Side-chain replacements in a minibinder against a putative Lactobacillaceae nucleotide hydrolase

The target was putative 2'-deoxynucleoside 5'-phosphate N-hydrolase 1 from Lactobacillaceae.

Target sequence: MKFPMRIYFSGSIRGSEEDVKIYHKLIAALQNYGDVLTEHLGRHLLTAKGQSHFSDKFVHDRDIGWLKSSDLIVADTSIPSLGVGYELAYAEQLQIPAIVLNNPKHKNLSAMIKGSQYFNYHQYHNTSEAIEIINQEVPKYQKQIKR

Starting binder sequence: MPDDPDPDEQWDLIVRGVEELIEKHPDWDSAIADVRERMAAAPSKYERGVHYQALLQLEGYKAAEEQ

Structure prediction before any mutation:
Amino acid sequence: MKFPMRIYFSGSIRGSEEDVKIYHKLIAALQNYGDVLTEHLGRHLLTAKGQSHFSDKFVHDRDIGWLKSSDLIVADTSIPSLGVGYELAYAEQLQIPAIVLNNPKHKNLSAMIKGSQYFNYHQYHNTSEAIEIINQEVPKYQKQIKR
Amino acid sequence: MPDDPDPDEQWDLIVRGVEELIEKHPDWDSAIADVRERMAAAPSKYERGVHYQALLQLEGYKAAEEQ
């Protein structure tokens, strides 16, 4: 029996409410192809006593653990983020395939990402276009799952 | 089950599912086992996705207590 593809979704945590809505739509599109690992559908974790914040160590270790367990990384780089850049570099070192989705409204995607030959890089200008890219590119990786 | 709901509504379903599982179970392992069963029985990719996200939340709670 074949396991579902595991997809890590990476995006900036510093986006506006509108950016969060875009991420939710991208994540929903990815859910058609596998199980999505991401903090972007989760808000702050709730406890019996209210919301709590995880330590930096916990967040780092959890997210890297998710990334390491993934068959595919999908990153939105439209909003500059050290975290997204770190995760993409980590994925390259581990040779985990990575799709990079970038809305060029900021114009300043780092040469460290844009200049790499490793990433499956695509620009988009609206959410419908990003979803089309997901539907076009993600299936190519489903054949390659060895698990 | 209905057609896929608005993605923004998915978060509300996840939160309610997590709260229900926490209320129902005496420990994290029992809640996690329950949501894994719900995932396996899910009739749609959307419902599976909601349960999977609830699973990630529960695993986060468990891991946070074990740190």
């Amino acid at each position: 029996m074949k396991f579902p593809m595991r997809i890590y979704f990476s995006g900036s945590i510093r986006g506006s409410e509108e950016d969060v809505k875009i991420y939710h739509k991208l994540i929903a599109a990815l859910q058609n192809y596998g199980d999505v690992l991401t903090e972007h559908l989760g808000r702050h974790l709730l406890t019996a006593k209210g919301q709590s914040h995880f330590s930096d160590k916990f967040v780092h270790d959890r997210d890297i653990g998710w990334l390491k367990s993934s068959d595919l990384i999908v990153a939105d780089t439209s909003i500059p983020s050290l975290g997204v850049g770190y995760e993409l570099a980590y994925a390259e070192q581990l040779q985990i395939p990575a799709i990079v989705l970038n809305n060029p409204k900021h114009k300043n995607l780092s040469a460290m990402i844009k200049g790499s030959q490793y990433f499956n890089y695509h620009q988009y200008h609206n959410t419908s276009e990003a979803i089309e890219i997901i539907n076009q590119e993600v299936p190519k990786y489903q054949k390659q799952i060895k698990r | 089950m209905p057609d896929d709901p608005d993605p923004d509504e998915q978060w509300d379903l996840i939160v309610r599912g997590v709260e229900e599982l926490i209320e129902k179970h005496p420990d994290w392992d029992s809640a996690i086992a329950d949501v894994r069963e719900r995932m396996a029985a899910a009739p749609s990719k959307y419902e599976r996705g909601v349960h999977y996200q609830a699973l990630l939340q529960l695993e986060g709670y468990k891991a946070a207590e074990e740190q």

All structures and outcomes described here were predicted by computation, and none was measured in an experiment.

Trial 1 made the replacements P7W+W11Y+I14H in the binder's first helix, and predicted binding was greatly reduced. In the parent sequence, P7 had rested against target H24, K25 and A28, W11 against target L41, G42 and R43, and I14 against target L41. The variant could not be placed reliably on the target. Smaller or more polar groups at 11 and 14 may have covered L41 poorly, and tryptophan may have been too bulky at 7.

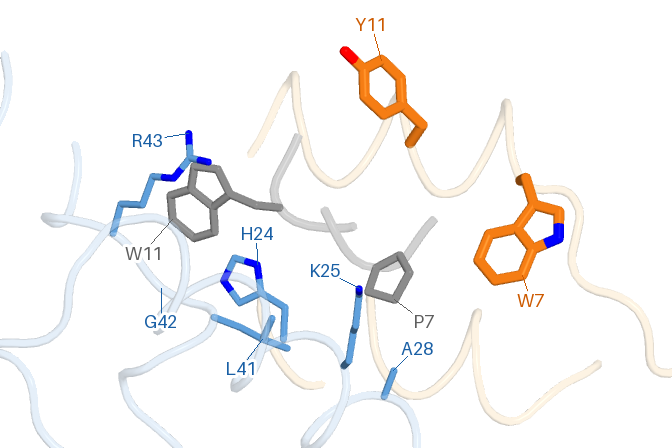
W11Y and P7W overlaid on the parent pose near target H24, K25, L41 and G42, with old side chains gray, new ones orange and target residues blue. Throughout, dashed lines are the polar contacts of just the one model drawn; some don't hold up in repeat predictions, and the text doesn't count them.

Trial 2, D12M+Q57P+Y61L, was strongly disfavored by the calculation. Binder D12 had made no lasting contact, but in the third helix Q57 had met target G42, and Y61 had packed against target L46 and hydrogen-bonded to its backbone. No dependable pose emerged. Proline lacks the amide hydrogen needed within a helix and could have distorted it, while leucine could not supply the tyrosine's hydrogen bond.

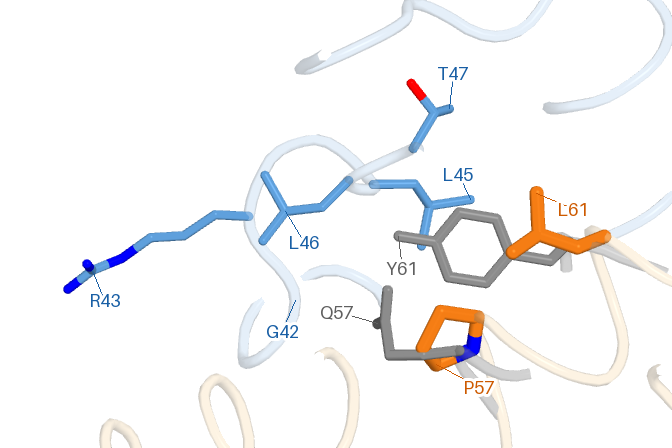
Y61L and Q57P overlaid on the parent pose beside target G42, L45 and L46.

With Q10F+W11D in trial 3, predicted binding was sharply reduced and the binder's position became uncertain. Phenylalanine could not reproduce the hydrogen bond from binder Q10 to target Q31. Aspartate put a small charged group where a broad ring had covered target L41 and G42. Either mismatch could have contributed.

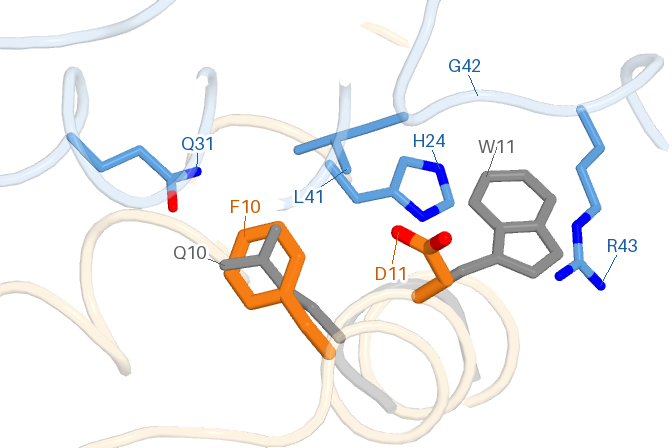
W11D and Q10F overlaid on the parent pose near target Q31, L41 and G42.

Trial 4 introduced G49A+Y52F in the third helix and improved predicted binding. Binder G49 had only grazed target Q31, whereas A49 packed against it, and alanine also generally stabilizes a helix relative to glycine. F52 kept the tyrosine's contacts with target strand residues D35, V36 and L37, suggesting that the hydroxyl was dispensable. Elsewhere, binder V15 and V18 gained contact with target L45 and binder Y61 hydrogen-bonded to its backbone, while binder D8 lost its hydrogen bond to target H24. This variant became the parent sequence.

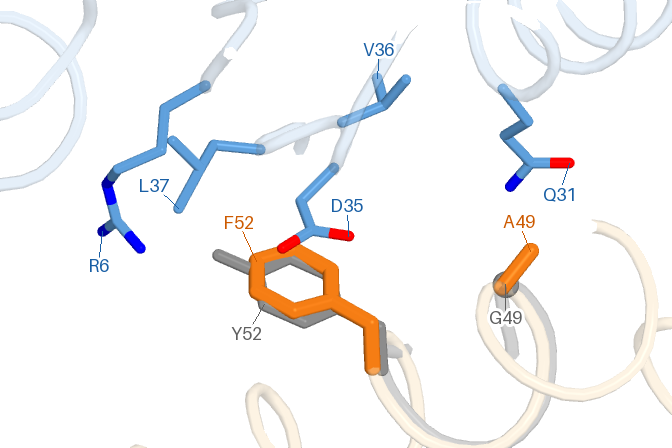
Y52F and G49A beside target Q31, D35, V36 and L37.

In trial 5, V18I+Q53L+L56V reduced predicted binding by a wide margin. Binder I18 still met target L45, but L53 gave up the glutamine's hydrogen bond to the backbone of target V36 and only brushed target L41. The shorter V56 retained target W66 but no longer reached L37. Binder W11 picked up target H40, and binder Y61 lost its bond to the target L45 backbone. Poorer fit along the target strand was a plausible cause.

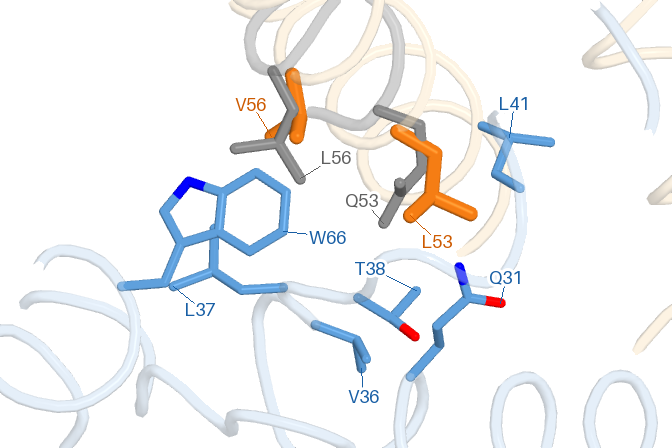
Q53L and L56V near target V36, L37, L41 and W66.

The calculation heavily disfavored Q10L+Q53F+Y61K in trial 6 and gave no trustworthy pose. In the parent sequence, binder Q10 had hydrogen-bonded to target Q31, Q53 to the target V36 backbone and Y61 to the target L45 backbone. Neither nonpolar replacement could make such a bond, and lysine was probably a poor substitute for a ring lying against target L46 and K49.

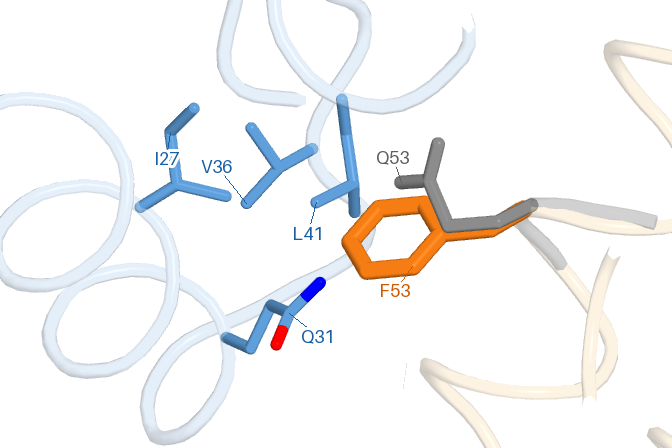
Q53F overlaid on the parent pose near target Q31, V36 and L41.

Trial 7, D4N+E23R+G60T, was favored by the calculation. Binder N4, in the opening loop, only skimmed target N32, and position 23 had no steady contact before or after. The clearest change was in the third helix, where G60 had scarcely reached target F54 and F58 and T60 packed against both. Filling space beside these rings probably helped, although the accompanying charge changes could also have mattered. The gain came despite the loss of the hydrogen bond from binder Y61 to the target L45 backbone. All three replacements were carried forward.

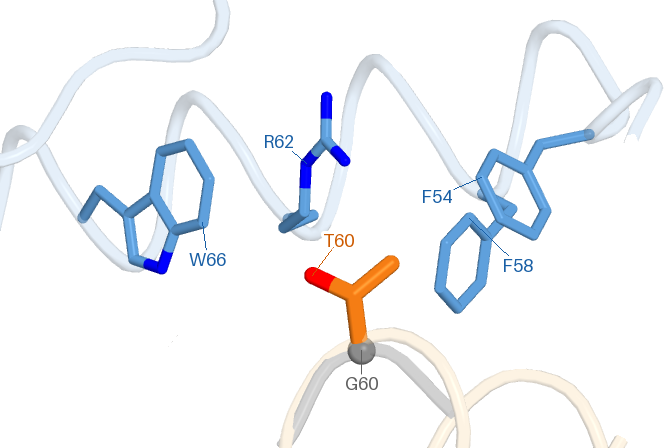
G60T beside target F54, F58, R62 and W66.

Predicted binding was much reduced by F52H+A64D in trial 8, and the complex could not be modelled with confidence. Binder F52 had covered target D35, V36 and L37, and A64 had sat against target F54 and F58. Both replacements brought polar groups to largely nonpolar contacts, where shedding water would likely be costly.

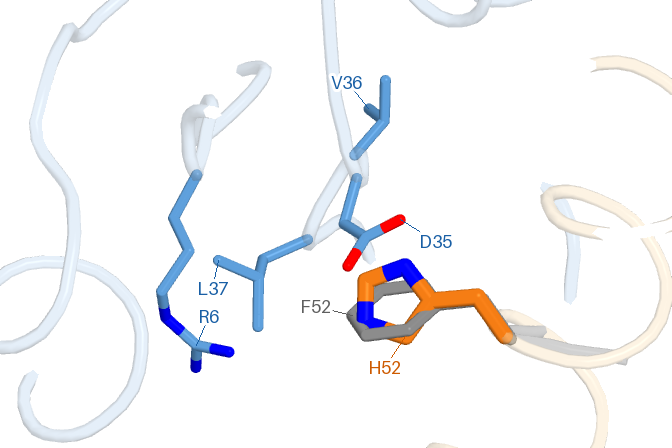
F52H overlaid on the parent pose beside target D35, V36 and L37.

For L13H+M39V+Q57I in trial 9, predicted binding was improved. Binder position 13 had no steady target contact in either form, and M39V, in the second helix, removed only a glancing contact with target D35. I57 packed against target G42 and L45, as Q57 had in the parent sequence. A hydrocarbon side chain may have suited that surface better than an amide, but the contacts alone did not explain the gain. This variant became the parent sequence.

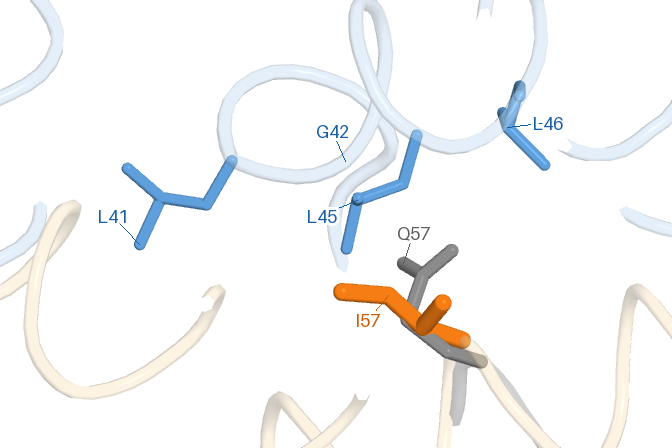
Q57I beside target L41, G42, L45 and L46.

Trial 10 combined V15Y+Q53V+L56Y and was strongly disfavored by the calculation, with no reliable placement. Binder V15 had packed against target L45, Q53 against target L41, and L56 against target L37 and W66. The tyrosines may have crowded sites that accommodated smaller aliphatic groups, while valine at 53 offered less reach and no polar tip.

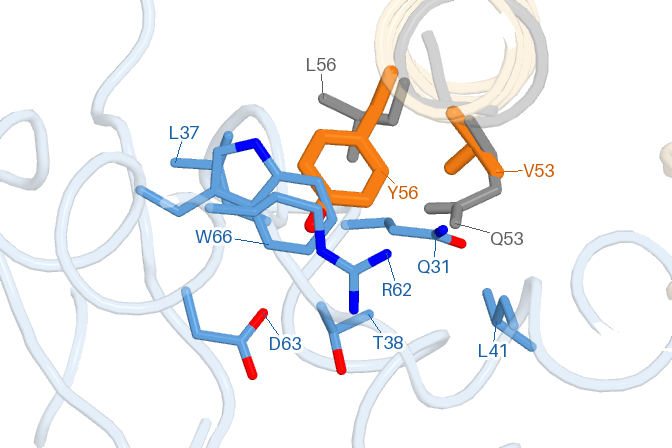
L56Y and Q53V overlaid on the parent pose near target L37, L41 and W66.

In trial 11, I14Q+K45V+Y61A greatly reduced predicted binding. Binder position 14 remained at the margin of target L41. V45 lost the lysine's packing and backbone hydrogen bond with target N32, and A61 kept only a faint touch on target L46 where tyrosine had covered both L45 and L46. Binder W11 took over contact with target H24 from P7, and binder E19 reached target L45, but these gains apparently did not compensate for the shortened side chains.

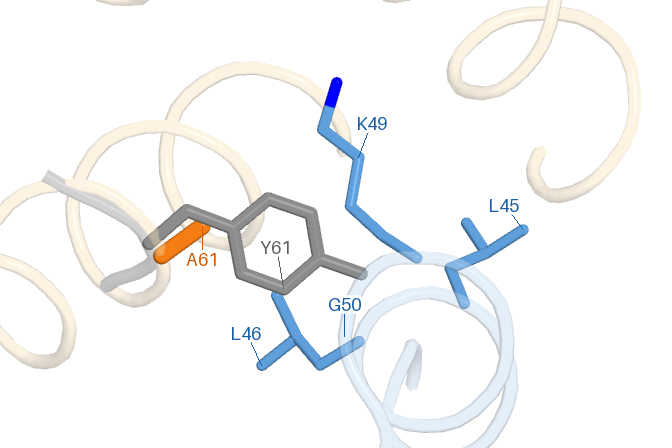
Y61A near target L45, L46 and K49.

Q10N+E19K+A49L, in trial 12, was also heavily disfavored by the calculation. The shorter binder N10 lost the hydrogen bond to target Q31, and position 19 had no steady contact in either form. L49 left target Q31 and only grazed V36. The binder shifted, so that its K45, F52 and Y61 lost packing with target N32, V36 and L45, respectively. Leucine may have been too large for the space alanine had occupied.

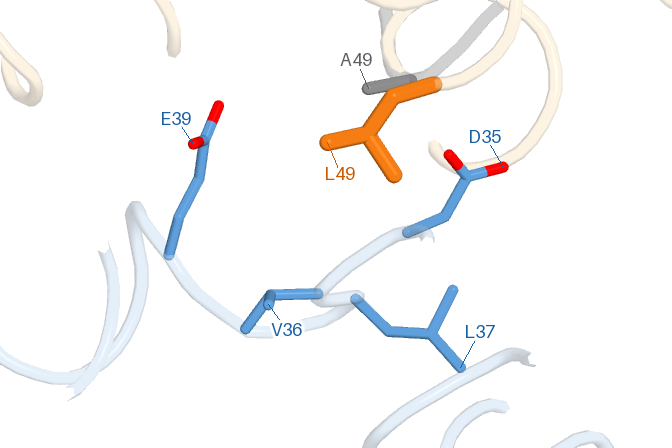
A49L near target D35, V36 and L37, with the parent binder overlaid on the variant's pose.

Trial 13 made L56Y+T60V+Q67H, and predicted binding was sharply reduced. Binder L56 had contacted target L37 and W66, T60 had met target F54, F58 and R62, and the terminal Q67 had rested on target F58. The variant's pose was uncertain. Because valine resembles threonine in size and L56Y had also appeared in trial 10, crowding at 56 was a reasonable suspicion, though it was never tested alone.

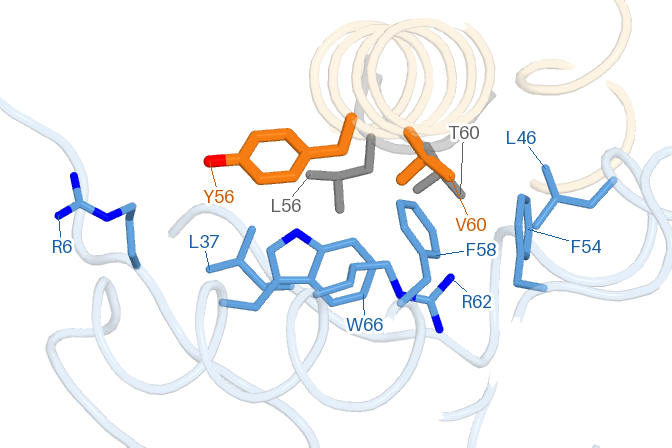
T60V and L56Y near target L37, F54, F58 and W66.

With N4Y+K45N+Y61Q in trial 14, predicted binding was reduced. Binder Y4 gained only a light touch on target A28. N45 lost the hydrogen bond to the target N32 backbone and merely brushed Q31 and N32, while Q61 made no steady contact in place of the tyrosine's packing on target L45 and L46. As in trial 11, the lysine's reach and the ring's breadth both appeared useful.

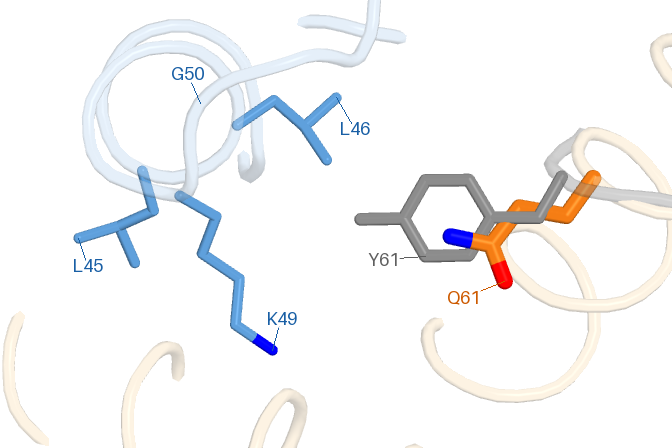
Y61Q near target L45, L46 and K49.

The calculation strongly disfavored K45I+T60E in trial 15 and yielded no dependable pose. Isoleucine could not replace the hydrogen bond from binder K45 to the target N32 backbone. Glutamate at binder position 60 might have paired with target R62, but it also brought a longer, charged group up against target F54 and F58, probably an unfavorable exchange.

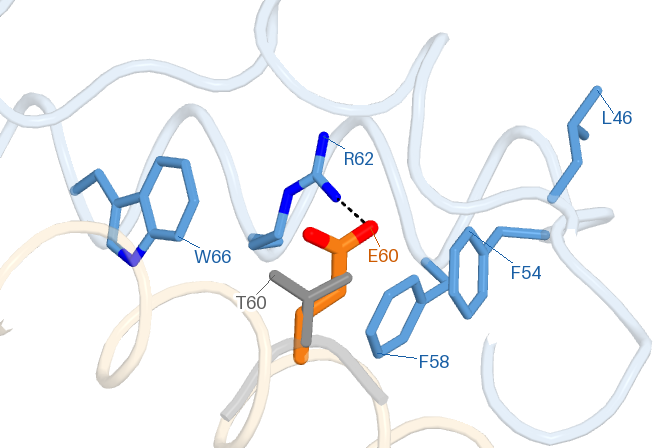
T60E beside target F54, F58, R62 and W66.

Trial 16, P7R+I14E, reduced predicted binding greatly. Binder R7 made no steady contact where proline had packed against target H24 and K25, possibly in part because that lysine carried a like charge. E14 traded a marginal contact with target L41 for marginal ones with G42 and L45. The effects seemed to spread, as binder Q10 lost its bond to target Q31, W11 lost target G42 and F52 lost target V36.

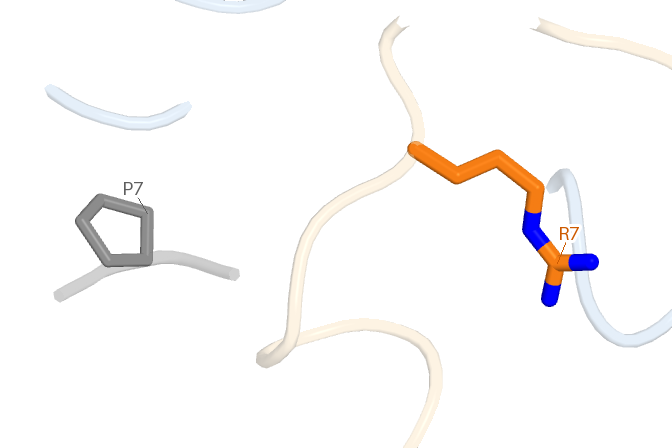
P7R with the parent binder overlaid on the variant's pose and no target residue close enough to be drawn.

In trial 17, A49S+F52R+I57E was strongly disfavored by the calculation, and the binder could not be positioned confidently. Binder A49 had packed on target Q31, F52 on target D35, V36 and L37, and I57 on target G42 and L45. Making all three polar or charged probably removed too much nonpolar packing, whatever attraction arginine might have had for target D35.

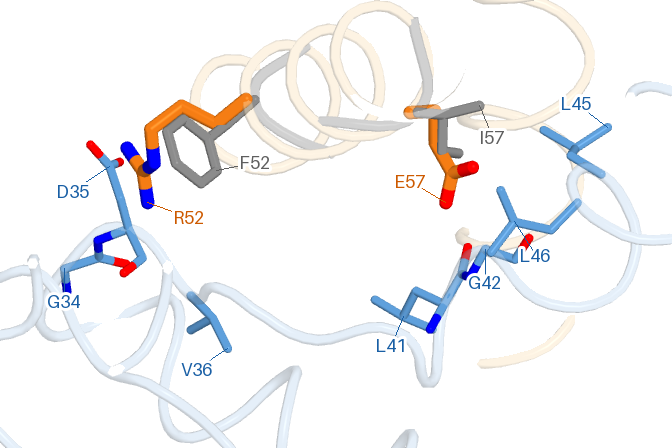
F52R and I57E overlaid on the parent pose near target D35, V36, G42 and L45.

The best design overall came from trial 9 and carried D4N+L13H+E23R+M39V+G49A+Y52F+Q57I+G60T. Its predicted binding was greatly improved over the start, and its interface was modelled with confidence.

Final binder sequence: MPDNPDPDEQWDHIVRGVEELIRKHPDWDSAIADVRERVAAAPSKYERAVHFQALLILETYKAAEEQ

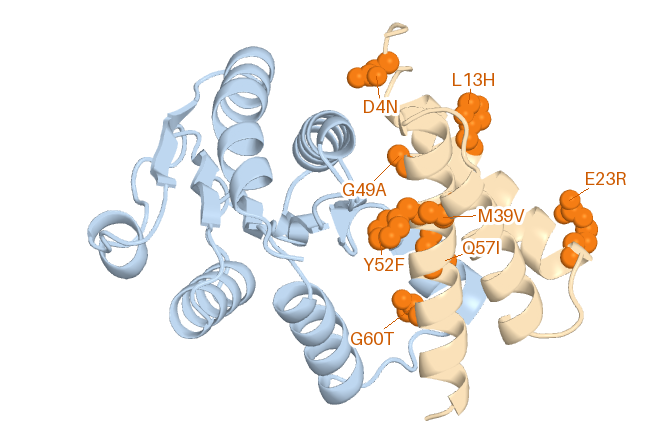
The whole final complex, with the target pale blue, the binder pale orange and side chains that differ from the start as orange spheres.

The predictions favored closely fitted, mostly nonpolar packing from the binder's first and third helices, although every replacement was tested in combination and individual roles remained inferences. On the target strand, they favored an aromatic ring at binder 52 over D35, V36 and L37, and leucine at 56 against L37 and W66. Around target L41, G42, L45 and L46, they favored broad rings at binder 11 and 61, aliphatic groups at 15, 18 and 57, and glutamine at 53. Compact side chains suited the remaining sites: binder P7 against target H24 and K25, A49 against target Q31, and T60, A63 and A64 on the patch formed by target F54 and F58.

The favored polar contacts needed side chains with enough reach: binder Q10 to target Q31, binder K45 to the target N32 backbone, and binder R48, never varied, in a salt bridge with target D35. The predictions argued against shortening binder residues 10, 45 or 61, adding bulk at 7, 15, 49 or 56, placing proline within the third helix, or putting charge on the nonpolar contacts at 11, 52, 57, 60 and 64.